# Shaping a minibinder against a cold-shock domain

The starting design is a 74-residue helical minibinder that lays helices 1 and 3 across the strands and loops of its target, a protein containing a cold-shock domain (CSD).

Target sequence: MTEDKYDVQADGQRVNGTVKWFDPVKGFGFVLSDSGGPDILLHANVLRNFGQSSVADGAGIEVTVQQTTRGMQALVVHAINPPEGAQAAPLADFDDVDPEVMRSAPLEPARVKWFDKAKGFGFANVFGRSEDVFIHVEVLRRSGLADLQPGEALGIRVIDGKRGRMATEVTAWEAALSQS

Starting binder sequence: QRIFSAEEEEIILDIAWWLYEQWENSDGKSARIYKKLLKKFVEFYEPFLPYFENPKLIDFLKYLLDMFENDDDQ

This is the structural model for those sequences.
């Protein structure tokens, strides 16, 4: 009656890979192991235990994997890195912007319009204005925020990028007020 | 064209994933039934694999085919 003769227990291997894709609506995706072998199924629950509801295509990812009766699956996510070839392409729009100007942009009150963790971006509006300000997920993560909800108040620093107004920094509004 | 539209490929993917989830979340007789249904579903669509365009469907079907090839389920 020992149905567990196979190595499907919690002694999986730690591997580095690349996210092939992840579909946050369906709740799964695949990781391509750097060392080869079968694709690794990534459940939304495993990603959520790491603290994210989504991950970008092409992102670097470190996982413990386990061969199960239902295929090779990620058991634990240990790290996620931005896609190597898309080193913040929206952030590359700031290449001709003086870093001092970026850091000196005023902190302005804003309200989240929407944010899509799966696509890795969203928009906010500066309070009292209707112009959309683009927020890249990398900027959000650098500021210690995990997610944004529609209508949430933010402090943001905004610059004119090549493709429009873009946030260079975001903070929770209450935290920004307490830093006065 | 007339093989499969983008919408039809999305439906095929959704059904395959639903069967996989039912198998994963079941035990005993129910799990065996969902596994068999999934296997038959995948086998039906295997000849169409070169004609699919949806990369998610292609990836999941290949994953399932590889899993069933390595699974001694009889």
């Amino acid at each position: 009656m020992t149905e567990d003769k196979y190595d499907v227990q919690a002694d999986g291997q730690r591997v580095n890979g690349t996210v092939k894709w992840f579909d946050p609506v369906k709740g799964f995706g695949f990781v391509l192991s750097d060392s080869g072998g079968p694709d690794i199924l990534l459940h939304a629950n495993v990603l959520r235990n790491f603290g994210q509801s989504s991950v970008a295509d092409g992102a670097g990812i470190e996982v413990t994997v386990q061969q199960t009766t239902r295929g090779m699956q990620a058991l634990v996510v240990h790290a996620i890195n931005p896609p190597e070839g898309a080193q913040a392409a929206p952030l590359a729009d700031f290449d001709d912007v003086d870093p001092e100007v970026m850091r000196s942009a005023p902190l302005e009150p804003a309200r989240v319009k929407w944010f899509d963790k799966a696509k890795g971006f969203g928009f906010a509006n500066v309070f009292g204005r209707s112009e959309d300000v683009f927020i890249h997920v990398e900027v959000l993560r650098r500021s210690g925020l995990a997610d944004l909800q529609p209508g949430e108040a933010l402090g943001i620093r905004v610059i004119d990028g090549k493709r429009g107004r873009m946030a260079t920094e975001v903070t929770a509004w209450e935290a920004a007020l307490s830093q006065s | 064209q007339r093989i499969f539209s983008a919408e039809e490929e999305e439906i095929i993917l959704d059904i395959a994933w639903w069967l996989y989830e039912q198998w994963e979340n079941s035990d005993g007789k129910s799990a065996r039934i969902y596994k068999k249904l999934l296997k038959k579903f995948v086998e039906f669509y295997e000849p169409f694999l070169p004609y699919f365009e949806n990369p998610k469907l292609i990836d999941f079907l290949k994953y399932l085919l590889d899993m069933f090839e390595n699974d001694d389920d009889q």

On helix 1, Glu10 and Asp14 form salt bridges with target Lys26, Trp17 rests on target Phe28, Leu41 and His43, and Tyr20 reaches the target's Arg70 loop. On helix 3, Lys56 and Asp59 pair with target Asp23 and Lys20, while Phe60 and Tyr63 cover the area around target Phe30.

Every structure and binding effect here is computed by a predictive model, not measured. Each step makes substitutions in the reference, the best binder so far.

## The charged edge and helix 1

Problem: What happens with Asp14→Leu in helix 1 and Lys56→Ala in helix 3?

Solution: Predicted affinity falls. Leu14 still touches target Lys26, and Ala56 target Trp21, but the salt bridges to target Lys26 and Asp23 are gone. Nonpolar contact seems a poor replacement for charge pairing at one or both sites.

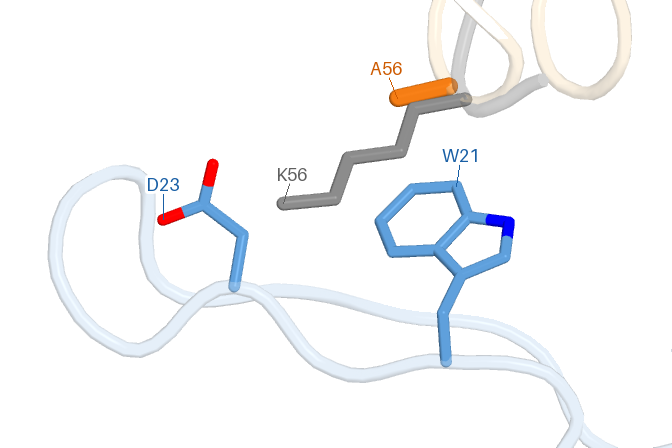
Lys56→Ala beside target Trp21 and Asp23, with the old side chain gray, the new one orange and target residues blue. Each close-up shows one of several predicted models, with close polar atoms joined by dashes; some don't hold up in repeat predictions, and the text doesn't count them.

Problem: How do the aromatic swaps Trp17→Tyr and Trp23→Phe fare in helix 1?

Solution: They come out far behind in the prediction. Trp17 had spanned target Phe28, Leu41 and His43 and hydrogen-bonded to the target Lys26 backbone, while Trp23 had leaned on target Arg70. The variant cannot be placed reliably, so its contacts are unknown.

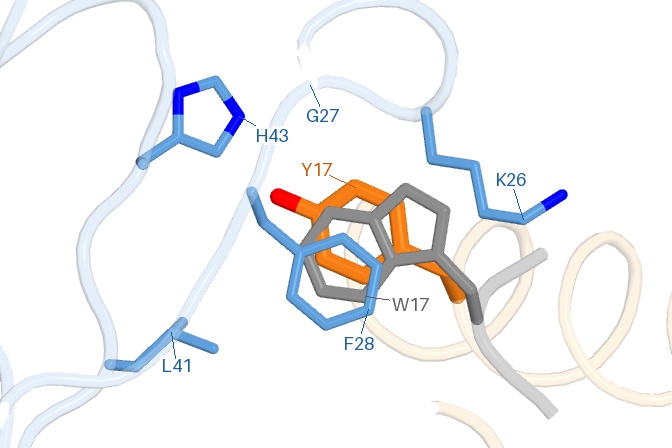
Trp17→Tyr with target Lys26, Phe28, Leu41 and His43.

Problem: What about Trp23→Tyr and Glu24→Asn, near the end of helix 1?

Solution: Predicted affinity rises sharply, and this becomes the reference. Tyr23 stays against target Arg70, while position 24 trades a hydrogen bond to target His43 for one to target Gln73. Binder Glu21 now bonds to that histidine, and binder Ser26 gains a backbone hydrogen bond with target Arg70, although binder Met67 leaves target Gly71. The rearranged polar network may explain the gain, but neither substitution can be credited alone.

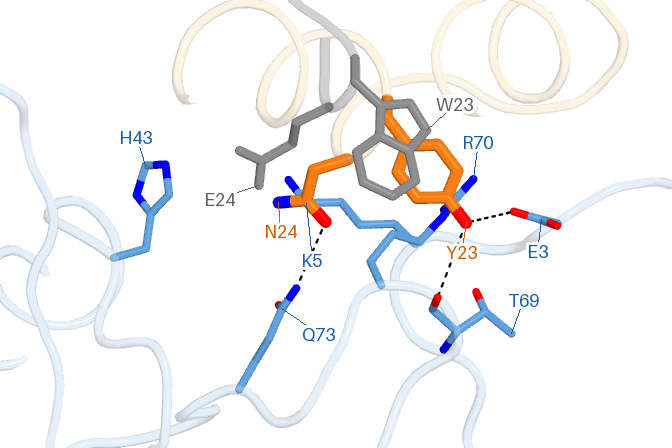
Glu24→Asn and Trp23→Tyr near target His43, Thr69, Arg70 and Gln73.

Problem: Where do Glu21→Ile and Tyr23→His, on the same helix, lead?

Solution: To a large predicted loss. Ile21 cannot hydrogen-bond through its side chain and only grazes target His43. His23 still meets target Arg70, but binder Asn24 and Ser26 lose their bonds to target Gln73 and Arg70, suggesting that these polar contacts depend on one another.

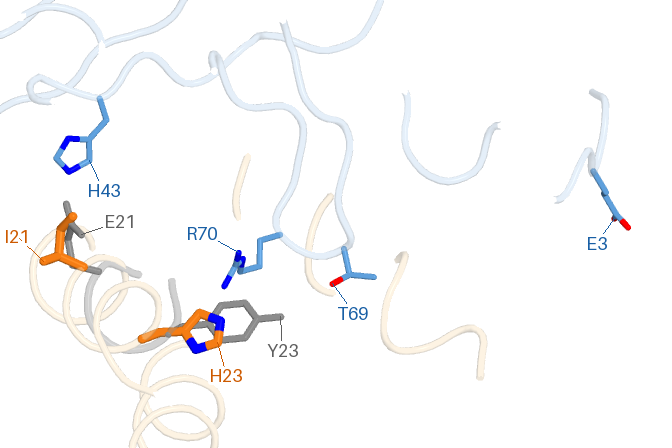
Tyr23→His and Glu21→Ile near target His43, Thr69 and Arg70.

## Helix 3 and the aromatic face

Problem: What follows from Tyr63→Asn and Met67→Val in helix 3?

Solution: Predicted affinity falls steeply. Tyr63 had covered target Phe30, Leu41 and Gly71 and bonded to the backbone of target Arg70 and Met72. Asn63 retains only the phenylalanine contact, Val67 stays on target Arg70, and the binder shifts position. The smaller side chains probably leave this surface underfilled.

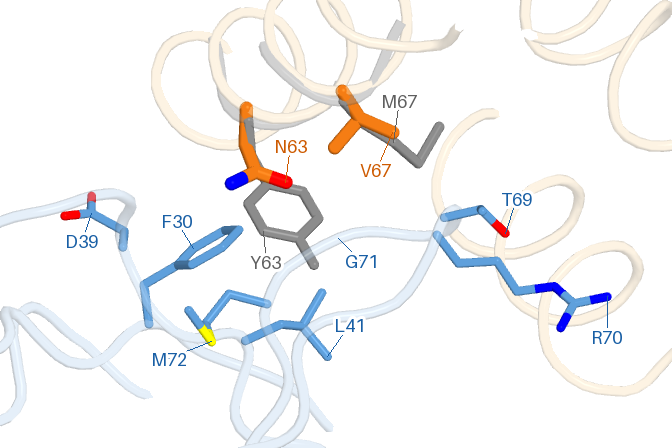
Tyr63→Asn and Met67→Val with target Phe30, Leu41, Arg70, Gly71 and Met72.

Problem: How does the binder respond to Tyr23→Thr in helix 1 with Tyr63→Phe in helix 3?

Solution: It comes out behind in the prediction. Phe63 preserves the ring's packing but lacks the hydroxyl that bonds to the target backbone. Thr23 hardly reaches target Arg70, and binder Asn24 and Ser26 again lose their hydrogen bonds. Either substitution could loosen the hold on this target loop.

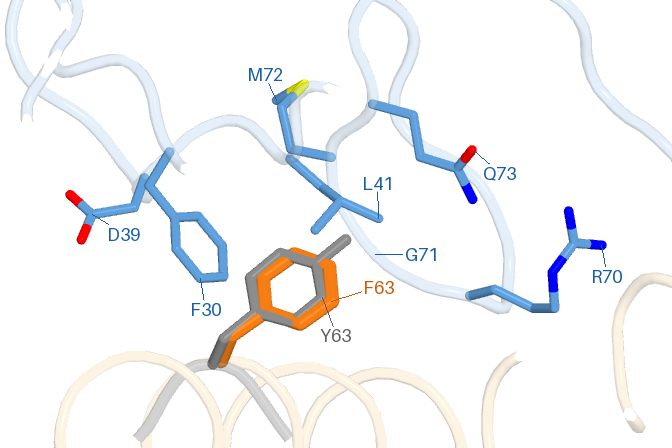
Tyr63→Phe among target Phe30, Leu41, Arg70, Gly71 and Met72.

Problem: What do Gly28→Asn, in a binder loop, and Phe60→Ser, in helix 3, bring?

Solution: A large predicted loss, with no dependable placement of the binder. Gly28 had no lasting target contact, whereas Phe60 sat on target Phe28 and Phe30. Removing that ring is the likelier cause, though replacing a flexible glycine could also matter.

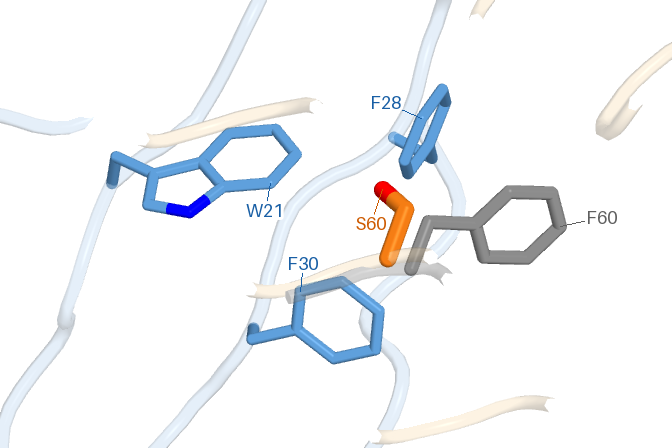
Phe60→Ser with target Trp21, Phe28 and Phe30.

Problem: And Phe60→Asn, paired with Glu10→Met in helix 1?

Solution: This step lands far behind in the prediction, and the bound arrangement is again uncertain. Methionine cannot reproduce Glu10's salt bridge to target Lys26, and a polar amide at position 60 probably suits the target's phenylalanines poorly.

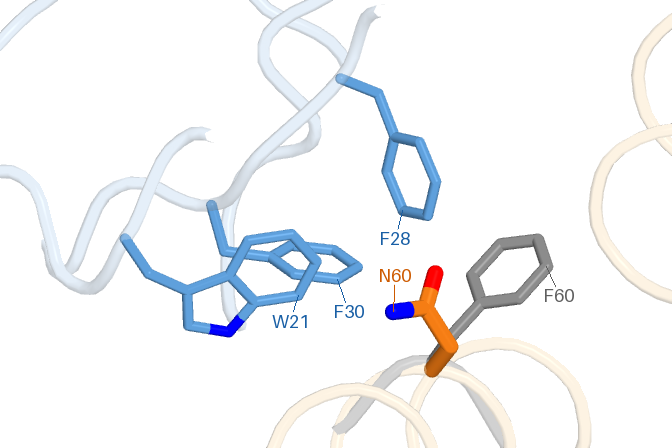
Phe60→Asn, with the variant laid onto the earlier design's pose, near target Trp21, Phe28 and Phe30.

## Around the target's lysines

Problem: What if helix 1 carries its tryptophan a turn earlier, through Asp14→Trp and Trp17→Ser?

Solution: Predicted affinity falls a long way, and no trustworthy complex emerges. The acid facing target Lys26 is removed along with the ring covering target Phe28, Leu41 and His43. A tryptophan at position 14 apparently cannot compensate.

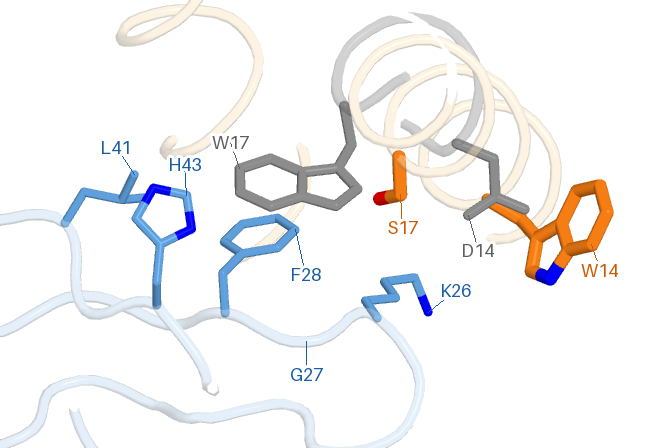
Trp17→Ser and Asp14→Trp with target Lys26, Phe28, Leu41 and His43.

Problem: How do Asp14→Arg in helix 1 and Asp59→Glu in helix 3 compare with the reference?

Solution: The predicted loss is large. Glu59 keeps the salt bridge to target Lys20 and the hydrogen bond to target Trp21, but no longer packs against that ring. Arg14 finds no steady partner, and binder Tyr63 loses its bond to the target Arg70 backbone. Putting a positive charge near target Lys26 plausibly contributes.

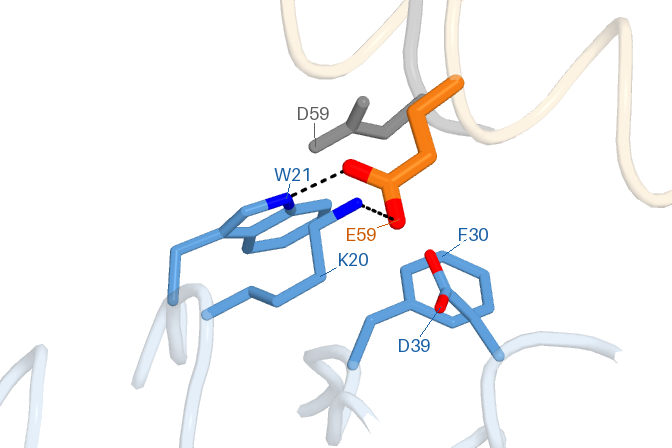
Asp59→Glu with target Lys20, Trp21, Phe30 and Asp39.

## The hydrophobic patch and the Arg70 loop

Problem: What is the effect of Leu13→Ile in helix 1 and Tyr63→Trp in helix 3?

Solution: The pair comes out ahead in the prediction and is carried into the reference. Ile13 touches target Phe28 as well as Lys26. Trp63 keeps tyrosine's packing, extends it to target Asp39 and Met72, and hydrogen-bonds to the target Asp39 backbone in place of the old partners. Binder Tyr23 and Asn24 gain backbone bonds with target Arg70, and Met67 regains target Gly71, while binder Tyr20 and Asp59 give up some packing. Broader coverage by either new side chain may be responsible.

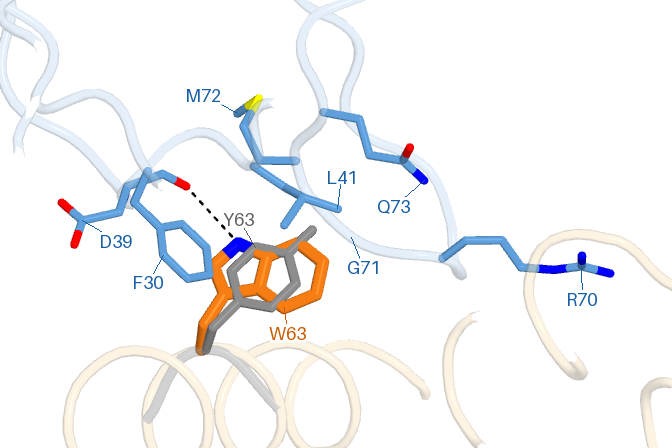
Tyr63→Trp among target Phe30, Asp39, Leu41, Gly71 and Met72.

Problem: What comes of Phe68→Leu in helix 3 and Asp73→Asn in the binder's tail?

Solution: Predicted affinity is essentially unchanged, and the reference stays. Neither position holds a steady contact with the target before or after, which fits the result.

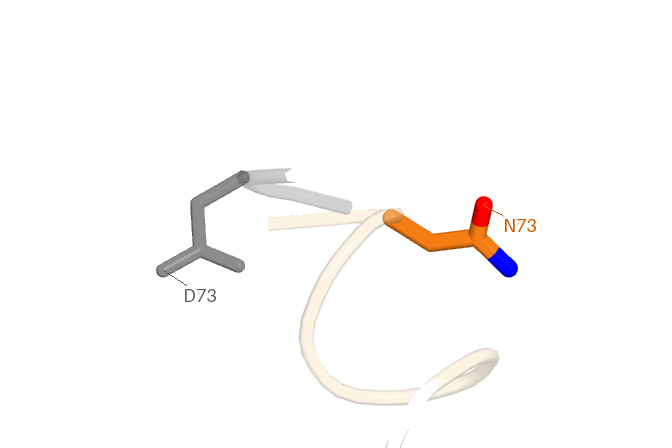
Asp73→Asn, with the old binder laid onto the new pose and no target residue near enough to draw.

Problem: Which way do Glu21→Thr in helix 1 and Met67→Gln in helix 3 move the design?

Solution: Far behind in the prediction. Thr21 loses the hydrogen bond to target His43. Gln67 bonds to the target Gly71 backbone but leaves target Arg70, and binder Trp63 slips off target Met72. The added bond seemingly cannot offset these losses.

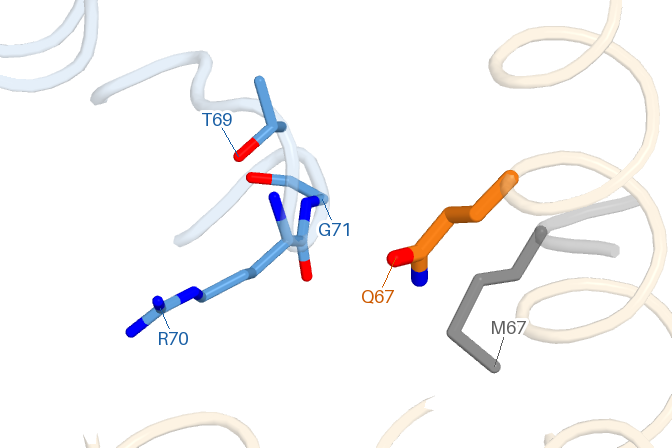
Met67→Gln beside target Thr69, Arg70 and Gly71.

Problem: What do Glu10→Asp and Asn24→Glu do at opposite ends of helix 1?

Solution: They bring a predicted loss. Asp10 retains the salt bridge with target Lys26, and Glu24 retains the hydrogen bonds with target Arg70 and Gln73, so the contacts do not explain it.

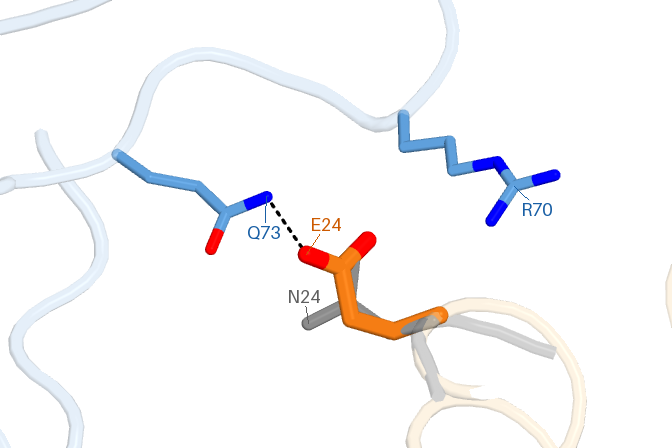
Asn24→Glu beside target Arg70 and Gln73.

Problem: Suppose helix 3 takes Phe60→Trp and Trp63→Tyr. What then?

Solution: Predicted affinity falls sharply. Trp60 still lies on target Phe28 and Phe30. Tyr63 bonds to the backbone of target Met72 instead of Asp39 and stops packing against that methionine, while binder Asn24 exchanges its backbone bond with target Arg70 for simple packing. Reverting position 63 may account for part of the loss, and extra bulk at 60 may add to it.

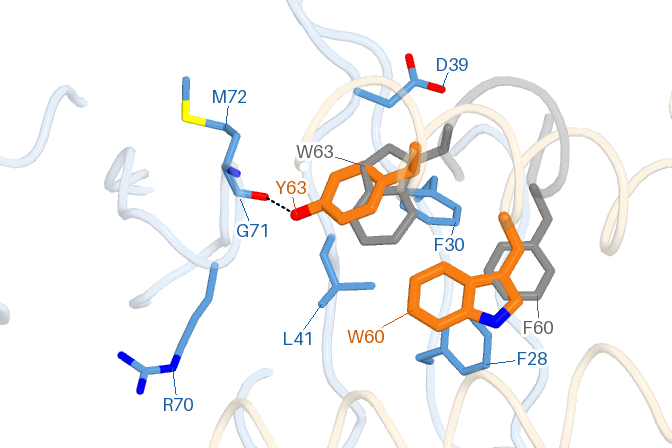
Trp63→Tyr and Phe60→Trp with target Phe28, Phe30, Asp39, Leu41 and Met72.

Problem: How does helix 1 fare with Trp17→Gly and Glu21→His?

Solution: The step produces a large predicted loss. Neither new residue engages the target steadily, so Trp17's broad packing and backbone bond vanish along with Glu21's bond to target His43. Glycine may also destabilize the helix.

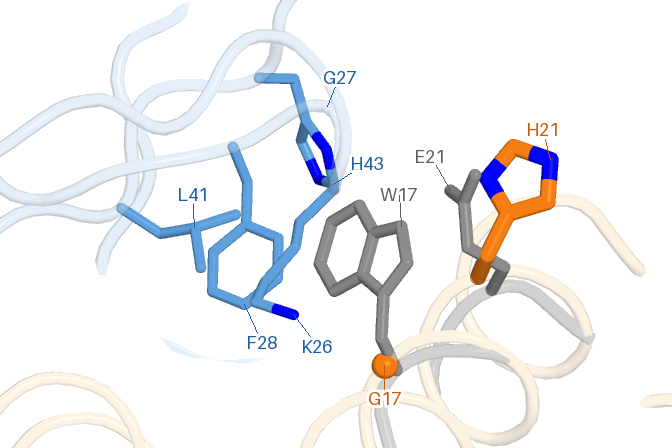
Trp17→Gly and Glu21→His with target Lys26, Phe28, Leu41 and His43.

Problem: What about Ser26→Thr, in the loop after helix 1, with Phe60→Leu in helix 3?

Solution: The variant comes out behind in the prediction. Thr26 keeps the backbone bond with target Arg70, Leu60 still meets target Phe28 and Phe30, and binder Asp59 adds contact with the latter. No lost contact accounts for this, though leucine may fit those rings less well than phenylalanine.

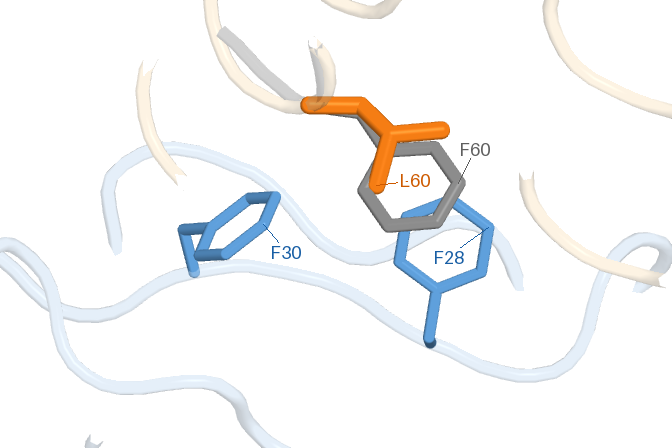
Phe60→Leu against target Phe28 and Phe30.

Problem: Where do Glu10→Arg in helix 1 and Met67→Phe in helix 3 leave the design?

Solution: Its predicted affinity falls steeply. Arg10 replaces a salt bridge with a like charge that scarcely brushes target Lys26. Phe67 stays on target Arg70 but loses target Gly71, perhaps because a rigid ring follows the loop less easily than methionine.

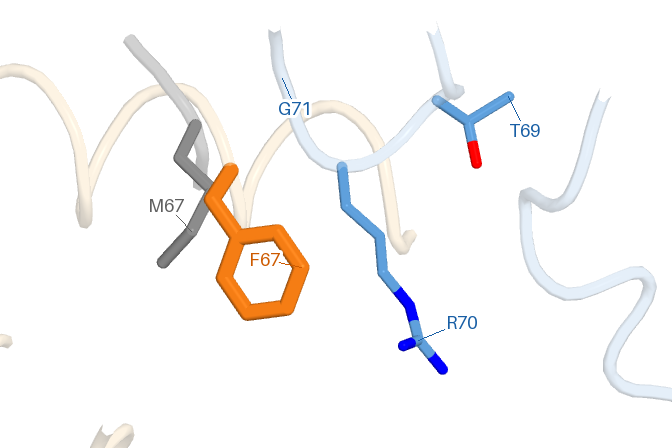
Met67→Phe beside target Thr69, Arg70 and Gly71.

## The whole interface

The best design carries Leu13→Ile, Trp23→Tyr, Glu24→Asn and Tyr63→Trp. It comes out far ahead of the start in the prediction, with a confidently modelled interface.

Final binder sequence: QRIFSAEEEEIIIDIAWWLYEQYNNSDGKSARIYKKLLKKFVEFYEPFLPYFENPKLIDFLKWLLDMFENDDDQ

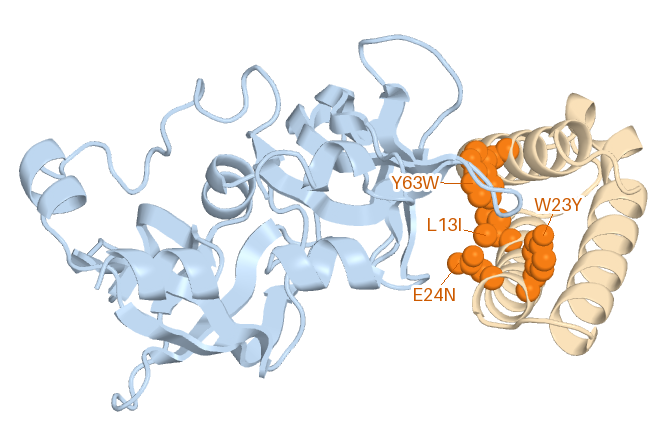
The final complex, with the target pale blue, the binder pale orange and side chains that differ from the start as orange spheres.

What does this target want? Because substitutions come in pairs, each position's preference is an inference. At the centre, the predictions favor binder Trp17, Phe60 and Trp63 over target Phe28, Phe30 and Leu41, flanked by aliphatic Ile13 and flexible Met67.

Around that centre they favor complementary charges: acids at binder positions 10 and 14 for target Lys26, Asp59 for target Lys20, and Lys56 for target Asp23. They also favor a hydrogen-bond network, with binder Glu21 on target His43, binder Tyr20 and Asn24 on target Gln73 and Arg70, and binder Tyr23 and Ser26 on that same arginine.

The predictions disfavor designs with neutral or positive residues at binder positions 10 and 14, smaller residues at 17 or 63, or replacements for Glu21, Phe60 or Met67. Even similar side chains deserve caution, since a variant can keep its contacts and still lose predicted affinity.